Engineer: The target is thioredoxin from Actinomycetes, a small redox protein. Its site is mostly helical, with some strand and loop residues, and the binder is a nanobody.

Target sequence: MATQTLTSQNFDEIVTGNDVVLVDFWADWCGPCKAFAPTFETSSEQHPDVVHGKVDTEAEQSLAAAANIRSIPTIMAFREGVLVFAQPGALPPAALEDLVSQVKGLDMDDVRKQLAEQEQQQQQS

Starting nanobody: QVQLVESGGGLVQAEGSLRLSCLVSGDVLITGSMGWYRQAPGKQREFVARIFGSGRTDYADSVRGRFTISKDNSKKTLYLQMGSLQPEDTAVYYCRLRSFGVYWGQGTQVTVSS

Backbone model:
């Protein structure tokens, strides 16, 4: 599966409608973003079951702001519509492969349980 | 700027029904869940229901089978359909949203008379 462009129009549908979604926030002026792009593209070819989305932060300034993007590239991962990873900076190929494996391996019943417990603790304060 | 505005509360007789709405204004990216919480006088705020982006839902045991959470993404609105209401459901009901931080609404009063 090749990478696909995400915009404010399709972001929510893609993220909530797919099991695993990786997102690369980038811009054309960003050298490190362009250096990372081949790594992200290779991952999309090796993992056709994982959506590899790209957000052009210049074209999608409102979406980038909503995602709290402070630097690019920033890599995010969603599992079943839940943000499970966010890190500024490019990932080396081995680290991106590890990320894919870890996201696929998440027990989402446990993740949702942990989120619920965290929310209960926060509402006590 | 993100704002959550609840509506639909009021006074209702026991065994009655109400539908709460929470309108989300502003650009926001849901990173976890949206949900409803409630706080009765003199008590701590407690979880009522939540919905994840995937559509999965969780309910507190005290409301399971009586309350239904849903959302309408096109209207940016979260709903809580409350049925078979009892006096112990009396509380201020708050909408909550997780997006890189936590947002709360101002709350809407629900009063269930016996």
């Amino acid at each position: 599966m090749a990478t696909q462009t995400l915009t404010s129009q399709n972001f929510d549908e893609i993220v909530t409608g797919n099991d695993v979604v990786l997102v690369d926030f980038w811009a054309d002026w960003c050298g490190p973003c362009k250096a990372f792009a081949p790594t992200f593209e290779t991952s999309s070819e090796q993992h056709p079951d994982v959506v590899h989305g790209k957000v052009d932060t210049e074209a999608e300034q409102s979406l980038a702001a909503a995602a709290n993007i402070r630097s690019i590239p920033t890599i995010m991962a969603f599992r079943e519509g839940v943000l499970v990873f966010a890190q500024p900076g490019a990932l080396p190929p081995a680290a991106l492969e590890d990320l894919v494996s870890q996201v696929k391996g998440l027990d989402m019943d446990d993740v949702r349980k942990q989120l619920a417990e965290q929310e209960q603790q926060q509402q006590q304060s | 700027q993100v704002q959550l505005v609840e509506s639909g509360g009021g006074l209702v007789q026991a065994e009655g029904s109400l539908r709460l709405s929470c309108l989300v204004s502003g650009d926001v990216l849901i990173t976890g869940s949206m949900g409803w919480y409630r706080q009765a006088p003199g008590k701590q705020r407690e979880f009522v229901a939540r919905i994840f982006g995937s559509g999965r839902t969780d309910y507190a045991d005290s409301v399971r089978g009586r309350f239904t959470i849903s959302k309408d993404n096109s209207k940016k609105t979260l709903y809580l359909q409350m049925g078979s209401l009892q006096p112990e459901d009396t509380a201020v009901y708050y909408c909550r949203l997780r997006s890189f931080g936590v947002y709360w609404g101002q709350g809407t009063q629900v009063t269930v008379s016996s």

How do they meet?

Analyst: The complexes are computer models, and every binding outcome is predicted from them rather than measured. Numbering runs sequentially along each chain, not by an antibody scheme.

In the binder's CDR1 loop, L29 rests on target F11, A67 and F78, while T31 forms a backbone hydrogen bond with target L83. CDR2's F52 lies against target V82, R112 and L115, and CDR3's F100 against target A67, N68, M76 and L83. Binder R50 and R96 form salt bridges with target E119.

Engineer: Each step mutates the best design so far, the baseline. What comes of T31V in CDR1 with F100W in CDR3?

Analyst: The pair is predicted to impair binding severely, and no reliable complex emerges. Valine could in principle keep the backbone bond to target L83, but it removes threonine's hydroxyl. Tryptophan may be too bulky beside target M76 and L83. Either could be responsible.

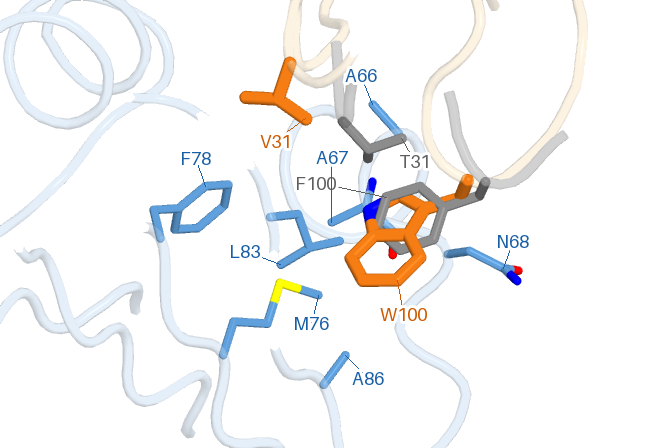
F100W and T31V near target N68, M76 and L83, with old side chains gray, new ones orange and target residues blue. These views use one predicted model apiece and draw its polar contacts as dashes; some don't hold up in repeat predictions, and the text doesn't count them.

Engineer: And T31V with R96K in CDR3?

Analyst: This is also predicted to bind far worse, with no dependable placement. Binder R96 pairs with target E119 and hydrogen-bonds to target Q122; lysine keeps the charge but offers fewer bonding directions. T31V recurs, which casts suspicion on it without isolating it.

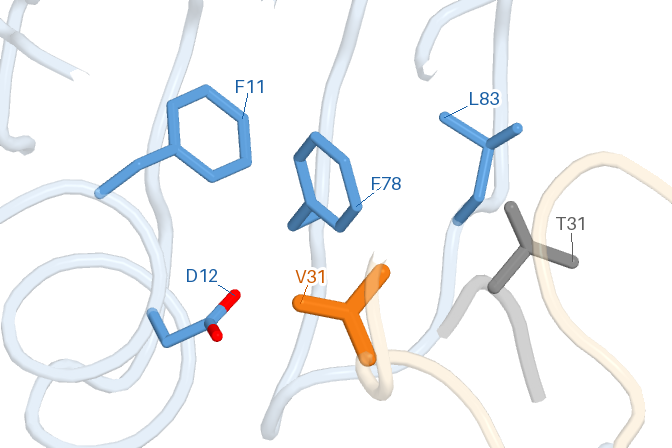
T31V overlaid on the baseline pose, near target F11, F78 and L83.

Engineer: What about L29F in CDR1 and G53A in CDR2?

Analyst: They are predicted to impair binding greatly, leaving the new contacts uncertain. A rigid ring may not fit where leucine meets target F11, A67 and F78. Binder G53 only grazes target T16, but even a methyl group restricts glycine's backbone freedom.

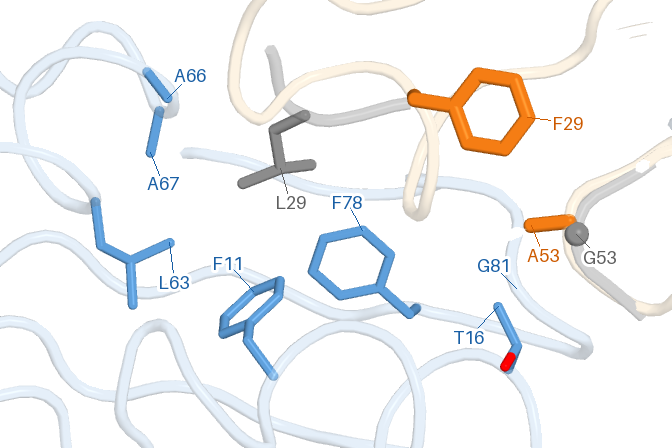
L29F and G53A overlaid on the baseline pose, near target F11, T16 and F78.

Engineer: Suppose CDR3 takes R96S and F100Q.

Analyst: That variant is predicted to bind worse, and its position is unresolved. Serine cannot form arginine's salt bridge with target E119, and polar glutamine probably suits target M76 and L83 less than phenylalanine does. The starting design remains the baseline.

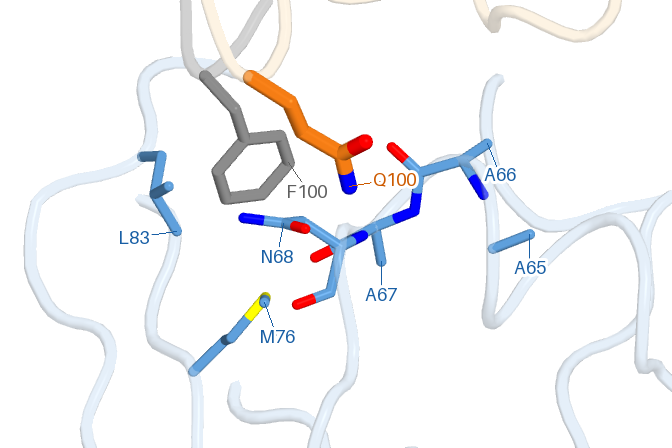
F100Q overlaid on the baseline pose, beside target N68, M76 and L83.

Engineer: How do V28Y in CDR1 and F52W in CDR2 fare?

Analyst: They are predicted to improve binding greatly, and both enter the baseline. Tyrosine, like valine, only brushes target A66. Tryptophan keeps phenylalanine's partners, target V82, R112 and L115. Its broader ring may cover those aliphatic side chains and the arginine more fully, though the gain belongs to the pair.

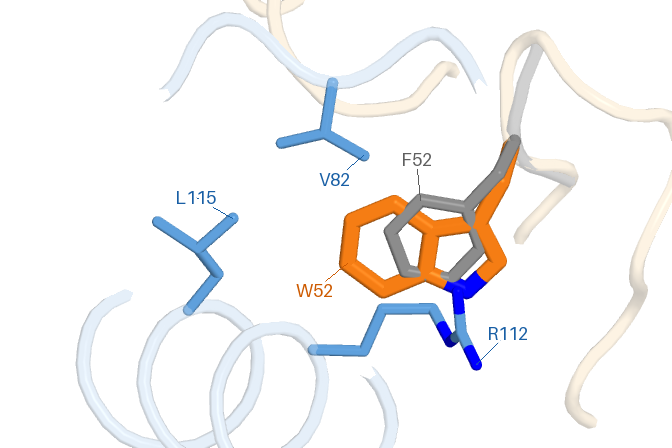
F52W with target V82, R112 and L115.

Engineer: What follows from S99A and F100H in CDR3?

Analyst: The design is predicted to bind much worse, without a trustworthy pose. Binder S99 hardly reaches target A66, whereas F100 now lies across target A66, A67, N68, M76 and L83. Histidine's polar ring may match that largely nonpolar patch poorly.

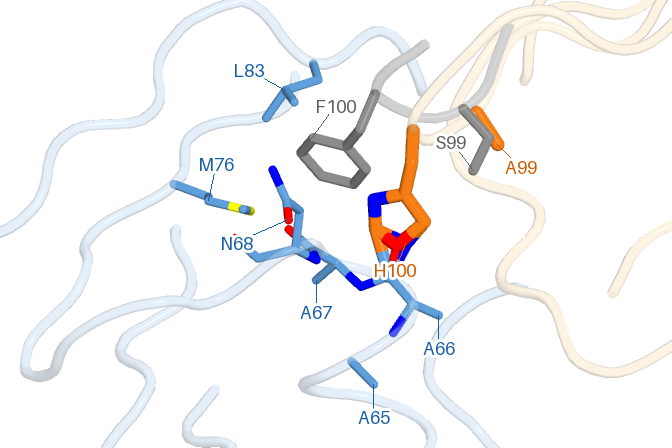
F100H and S99A near target A66, N68 and M76.

Engineer: And I30D in CDR1 with G53Q in CDR2?

Analyst: These are predicted to impair binding sharply. No clear arrangement emerges, and the old contacts explain little: binder I30 skims target F78 and G81, and binder G53 skims target T16. A charge near hydrophobic surface, or a distorted CDR2, could be the cost.

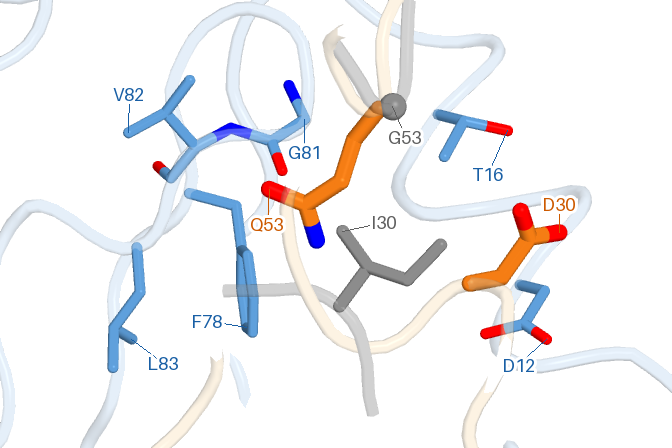
G53Q and I30D overlaid on the baseline pose, near target T16, F78 and G81.

Engineer: The next step combines D27V in CDR1 and R50Q in CDR2.

Analyst: It is predicted to bind far worse and cannot be placed reliably. In the baseline, binder D27 rests on target S62, while binder R50 meets target A116 and E119. Neutral glutamine gives up the salt bridge, a plausible penalty, although valine's loss of polarity may also matter.

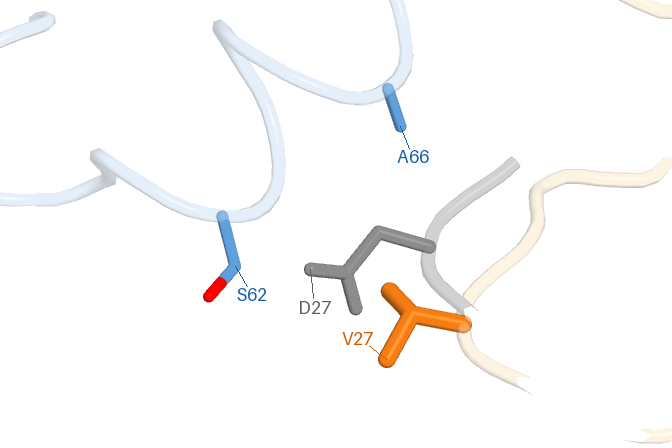
D27V beside target S62 and A66.

Engineer: What do Y28I and W52F do?

Analyst: They are predicted to impair binding heavily. Isoleucine keeps the faint contact with target A66, but phenylalanine holds only target R112, losing V82 and L115. That supports a role for the larger ring. Still, phenylalanine reaches those residues in the starting design, so binder position 28 may contribute.

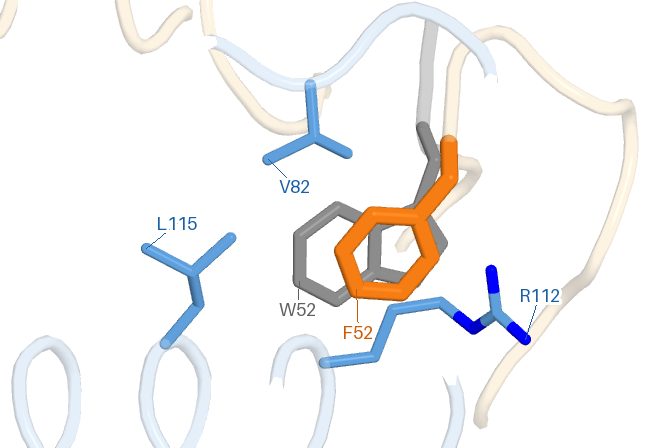
W52F against target V82, R112 and L115.

Engineer: How about D27G and L29I, both in CDR1?

Analyst: This version is predicted to bind worse. Glycine loses target S62, and isoleucine keeps target F11 and L63 but drops A66 and A67. The loop appears to shift: binder T31 gives up its backbone bond and packing with target L83 and meets target V15. New hydrogen bonds, from binder I30 to target D12 and binder G32 to target G81, apparently do not compensate.

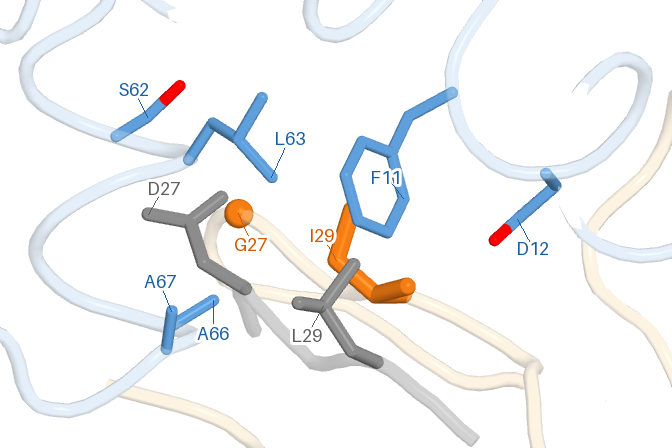
L29I and D27G near target F11, S62, L63 and A67.

Engineer: And Y28F in CDR1 with F100I in CDR3?

Analyst: Together they are predicted to improve binding, so both carry forward. Phenylalanine, like tyrosine, scarcely touches target A66. Isoleucine keeps target A67 and N68 while giving up A66, M76 and L83. Elsewhere, binder framework residues R45 and W104 gain contact with target Q123. A smaller hydrophobic side chain may let the nanobody settle differently, though neither mutation is tested alone.

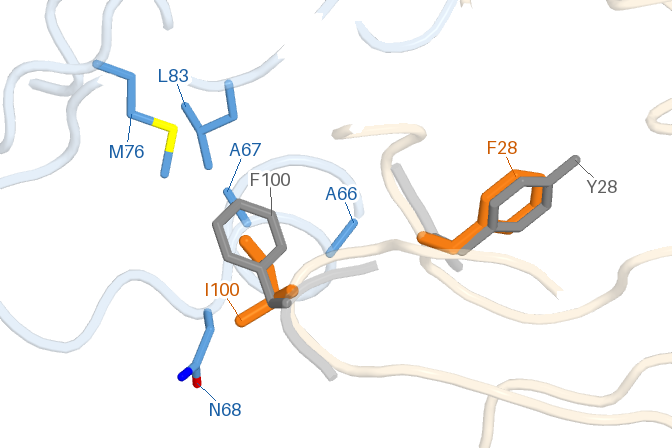
F100I and Y28F with target A66, A67 and N68.

Engineer: From that baseline, what about F28I and W52F?

Analyst: The result is predicted to bind far worse, this time with no settled pose. The smaller ring may cover target V82, R112 and L115 less well. Again, though, the aromatic residue near target A66 disappears too, so the effects cannot be separated.

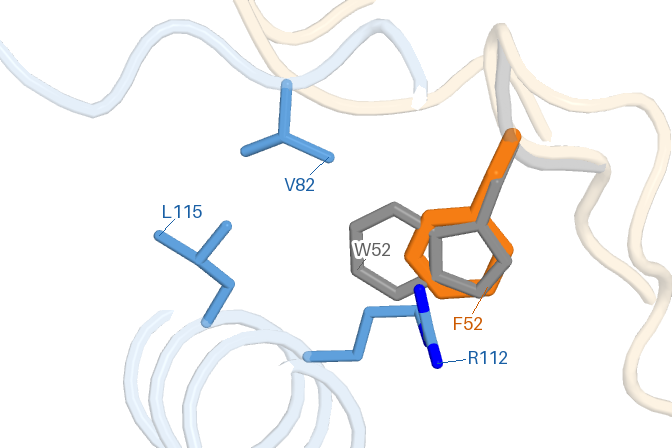
W52F overlaid on the baseline pose, with target V82, R112 and L115.

Engineer: What if CDR2 takes W52Y and R56E?

Analyst: That is predicted to impair binding severely, and the geometry is uncertain. Binder R56 forms a salt bridge with target E80 while lying against the like-charged target R112. Glutamate might suit that arginine but would probably repel the acid. Tyrosine also shrinks the ring over target V82 and L115.

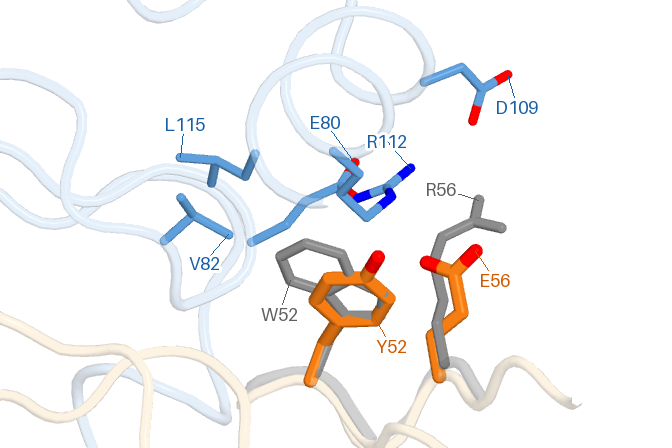
W52Y and R56E overlaid on the baseline pose, near target E80, V82 and R112.

Engineer: And L29S in CDR1 with G53F in CDR2?

Analyst: The nanobody is predicted to bind much worse, with no convincing fit. Serine is small and polar where leucine meets target F11, A66 and A67. Phenylalanine adds bulk near target T16, where there may be little room.

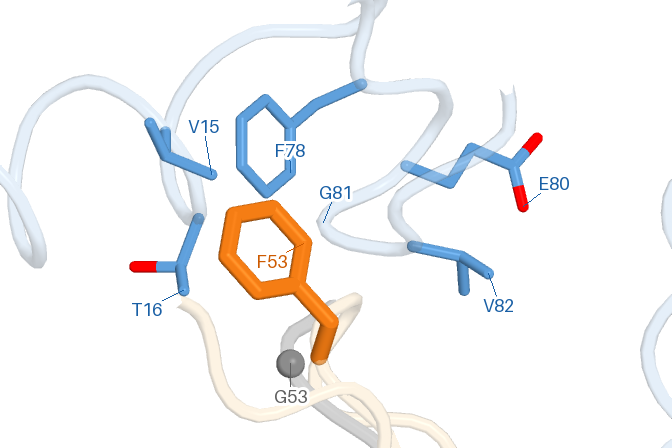
G53F overlaid on the baseline pose, near target T16, E80 and G81.

Engineer: How do G53P in CDR2 and R98K in CDR3 compare?

Analyst: They are predicted to impair binding greatly, and the new interface is undefined. The original contacts are marginal, glycine with target T16 and arginine with target L115 and Q118, so they offer little explanation. Proline's constrained backbone may reshape CDR2.

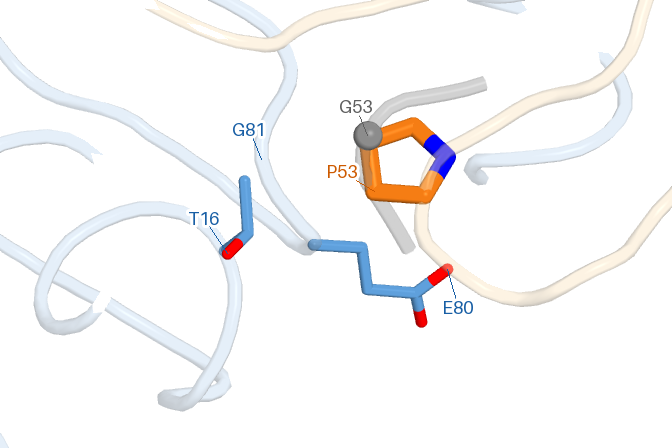
G53P beside target T16, E80 and G81.

Engineer: What about R56S in CDR2 with I100L in CDR3?

Analyst: This combination is predicted to bind far worse. Serine loses the salt bridge to target E80 and the packing on target R112. Leucine still meets target A67 and N68, but binder R45 and W104 come away from target Q123. Both losses could contribute.

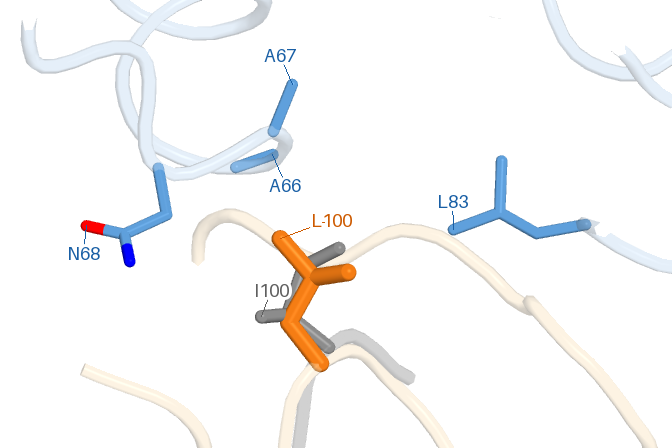
I100L near target A67, N68 and L83.

Engineer: And R56W with S99Y in CDR3?

Analyst: These mutations are predicted to impair binding strongly, leaving no credible pose. Tryptophan could stack on target R112 but cannot replace the charge pairing with target E80. Tyrosine may crowd the spot where serine just reaches target A66.

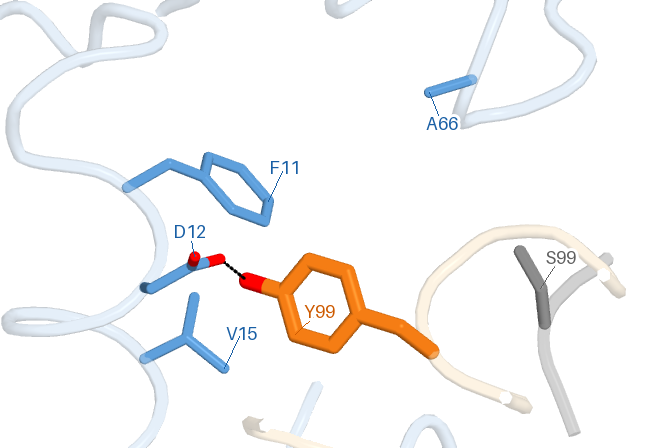
S99Y with target F11, D12, V15 and A66.

Engineer: What happens with R96K and I100L in CDR3?

Analyst: The variant is predicted to bind worse. Lysine retains the salt bridge with target E119, and leucine retains target A67 and N68, so the contacts do not explain the decline. Side-chain shape may matter even when the partners stay the same.

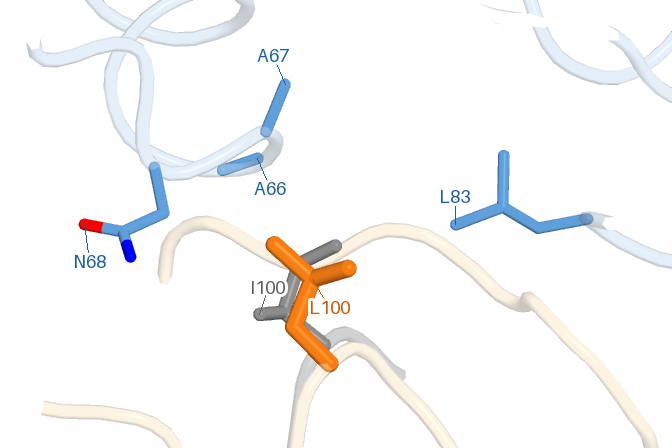
I100L beside target A66, A67 and N68.

Engineer: And W52D with G53Y in CDR2?

Analyst: They are predicted to impair binding drastically, with no reliable placement. Aspartate might attract target R112 but lacks tryptophan's broad surface for target V82 and L115. Tyrosine may also strain or crowd the loop near target T16.

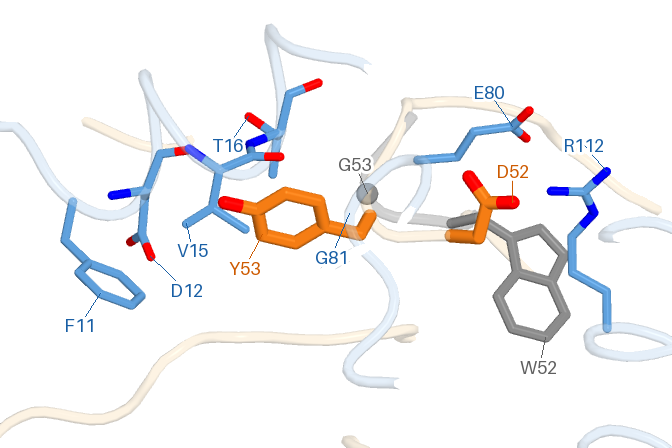
G53Y and W52D overlaid on the baseline pose, near target T16, E80 and R112.

Engineer: Which design comes out best overall?

Analyst: The one carrying V28F, F52W and F100I relative to the start. It is predicted to bind far better than the starting nanobody, and its interface is modelled with confidence.

Final sequence: QVQLVESGGGLVQAEGSLRLSCLVSGDFLITGSMGWYRQAPGKQREFVARIWGSGRTDYADSVRGRFTISKDNSKKTLYLQMGSLQPEDTAVYYCRLRSIGVYWGQGTQVTVSS

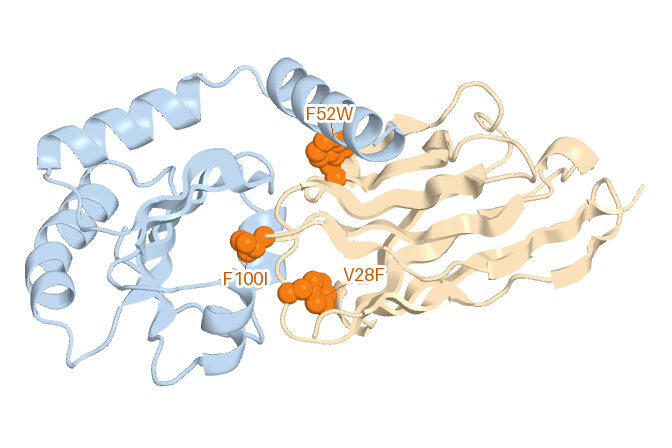
The whole final complex, with the target pale blue, the binder pale orange and the side chains of V28F, F52W and F100I as orange spheres.

Engineer: What does this target want from a binder?

Analyst: The predictions favor hydrophobic packing flanked by salt bridges, although paired mutations make each preference an inference. They favor tryptophan at binder position 52 over target V82, R112 and L115, leucine at 29 against target F11, A66 and A67, and isoleucine at 100 beside target A67 and N68. An aromatic residue at binder position 28 accompanies both gains despite little contact.

They also favor keeping binder R50 and R96 against target E119, and binder R56 against target E80. Binder T31 supplies the backbone bond to target L83. On the binder's framework, Y37 hydrogen-bonds to target E119 and joins R45 and W104 against target Q123.

The changes to avoid are removing those positive charges, putting polar residues at the hydrophobic positions, and replacing binder G53. Even conservative swaps such as T31V, R96K and I100L appear only in designs predicted to bind worse.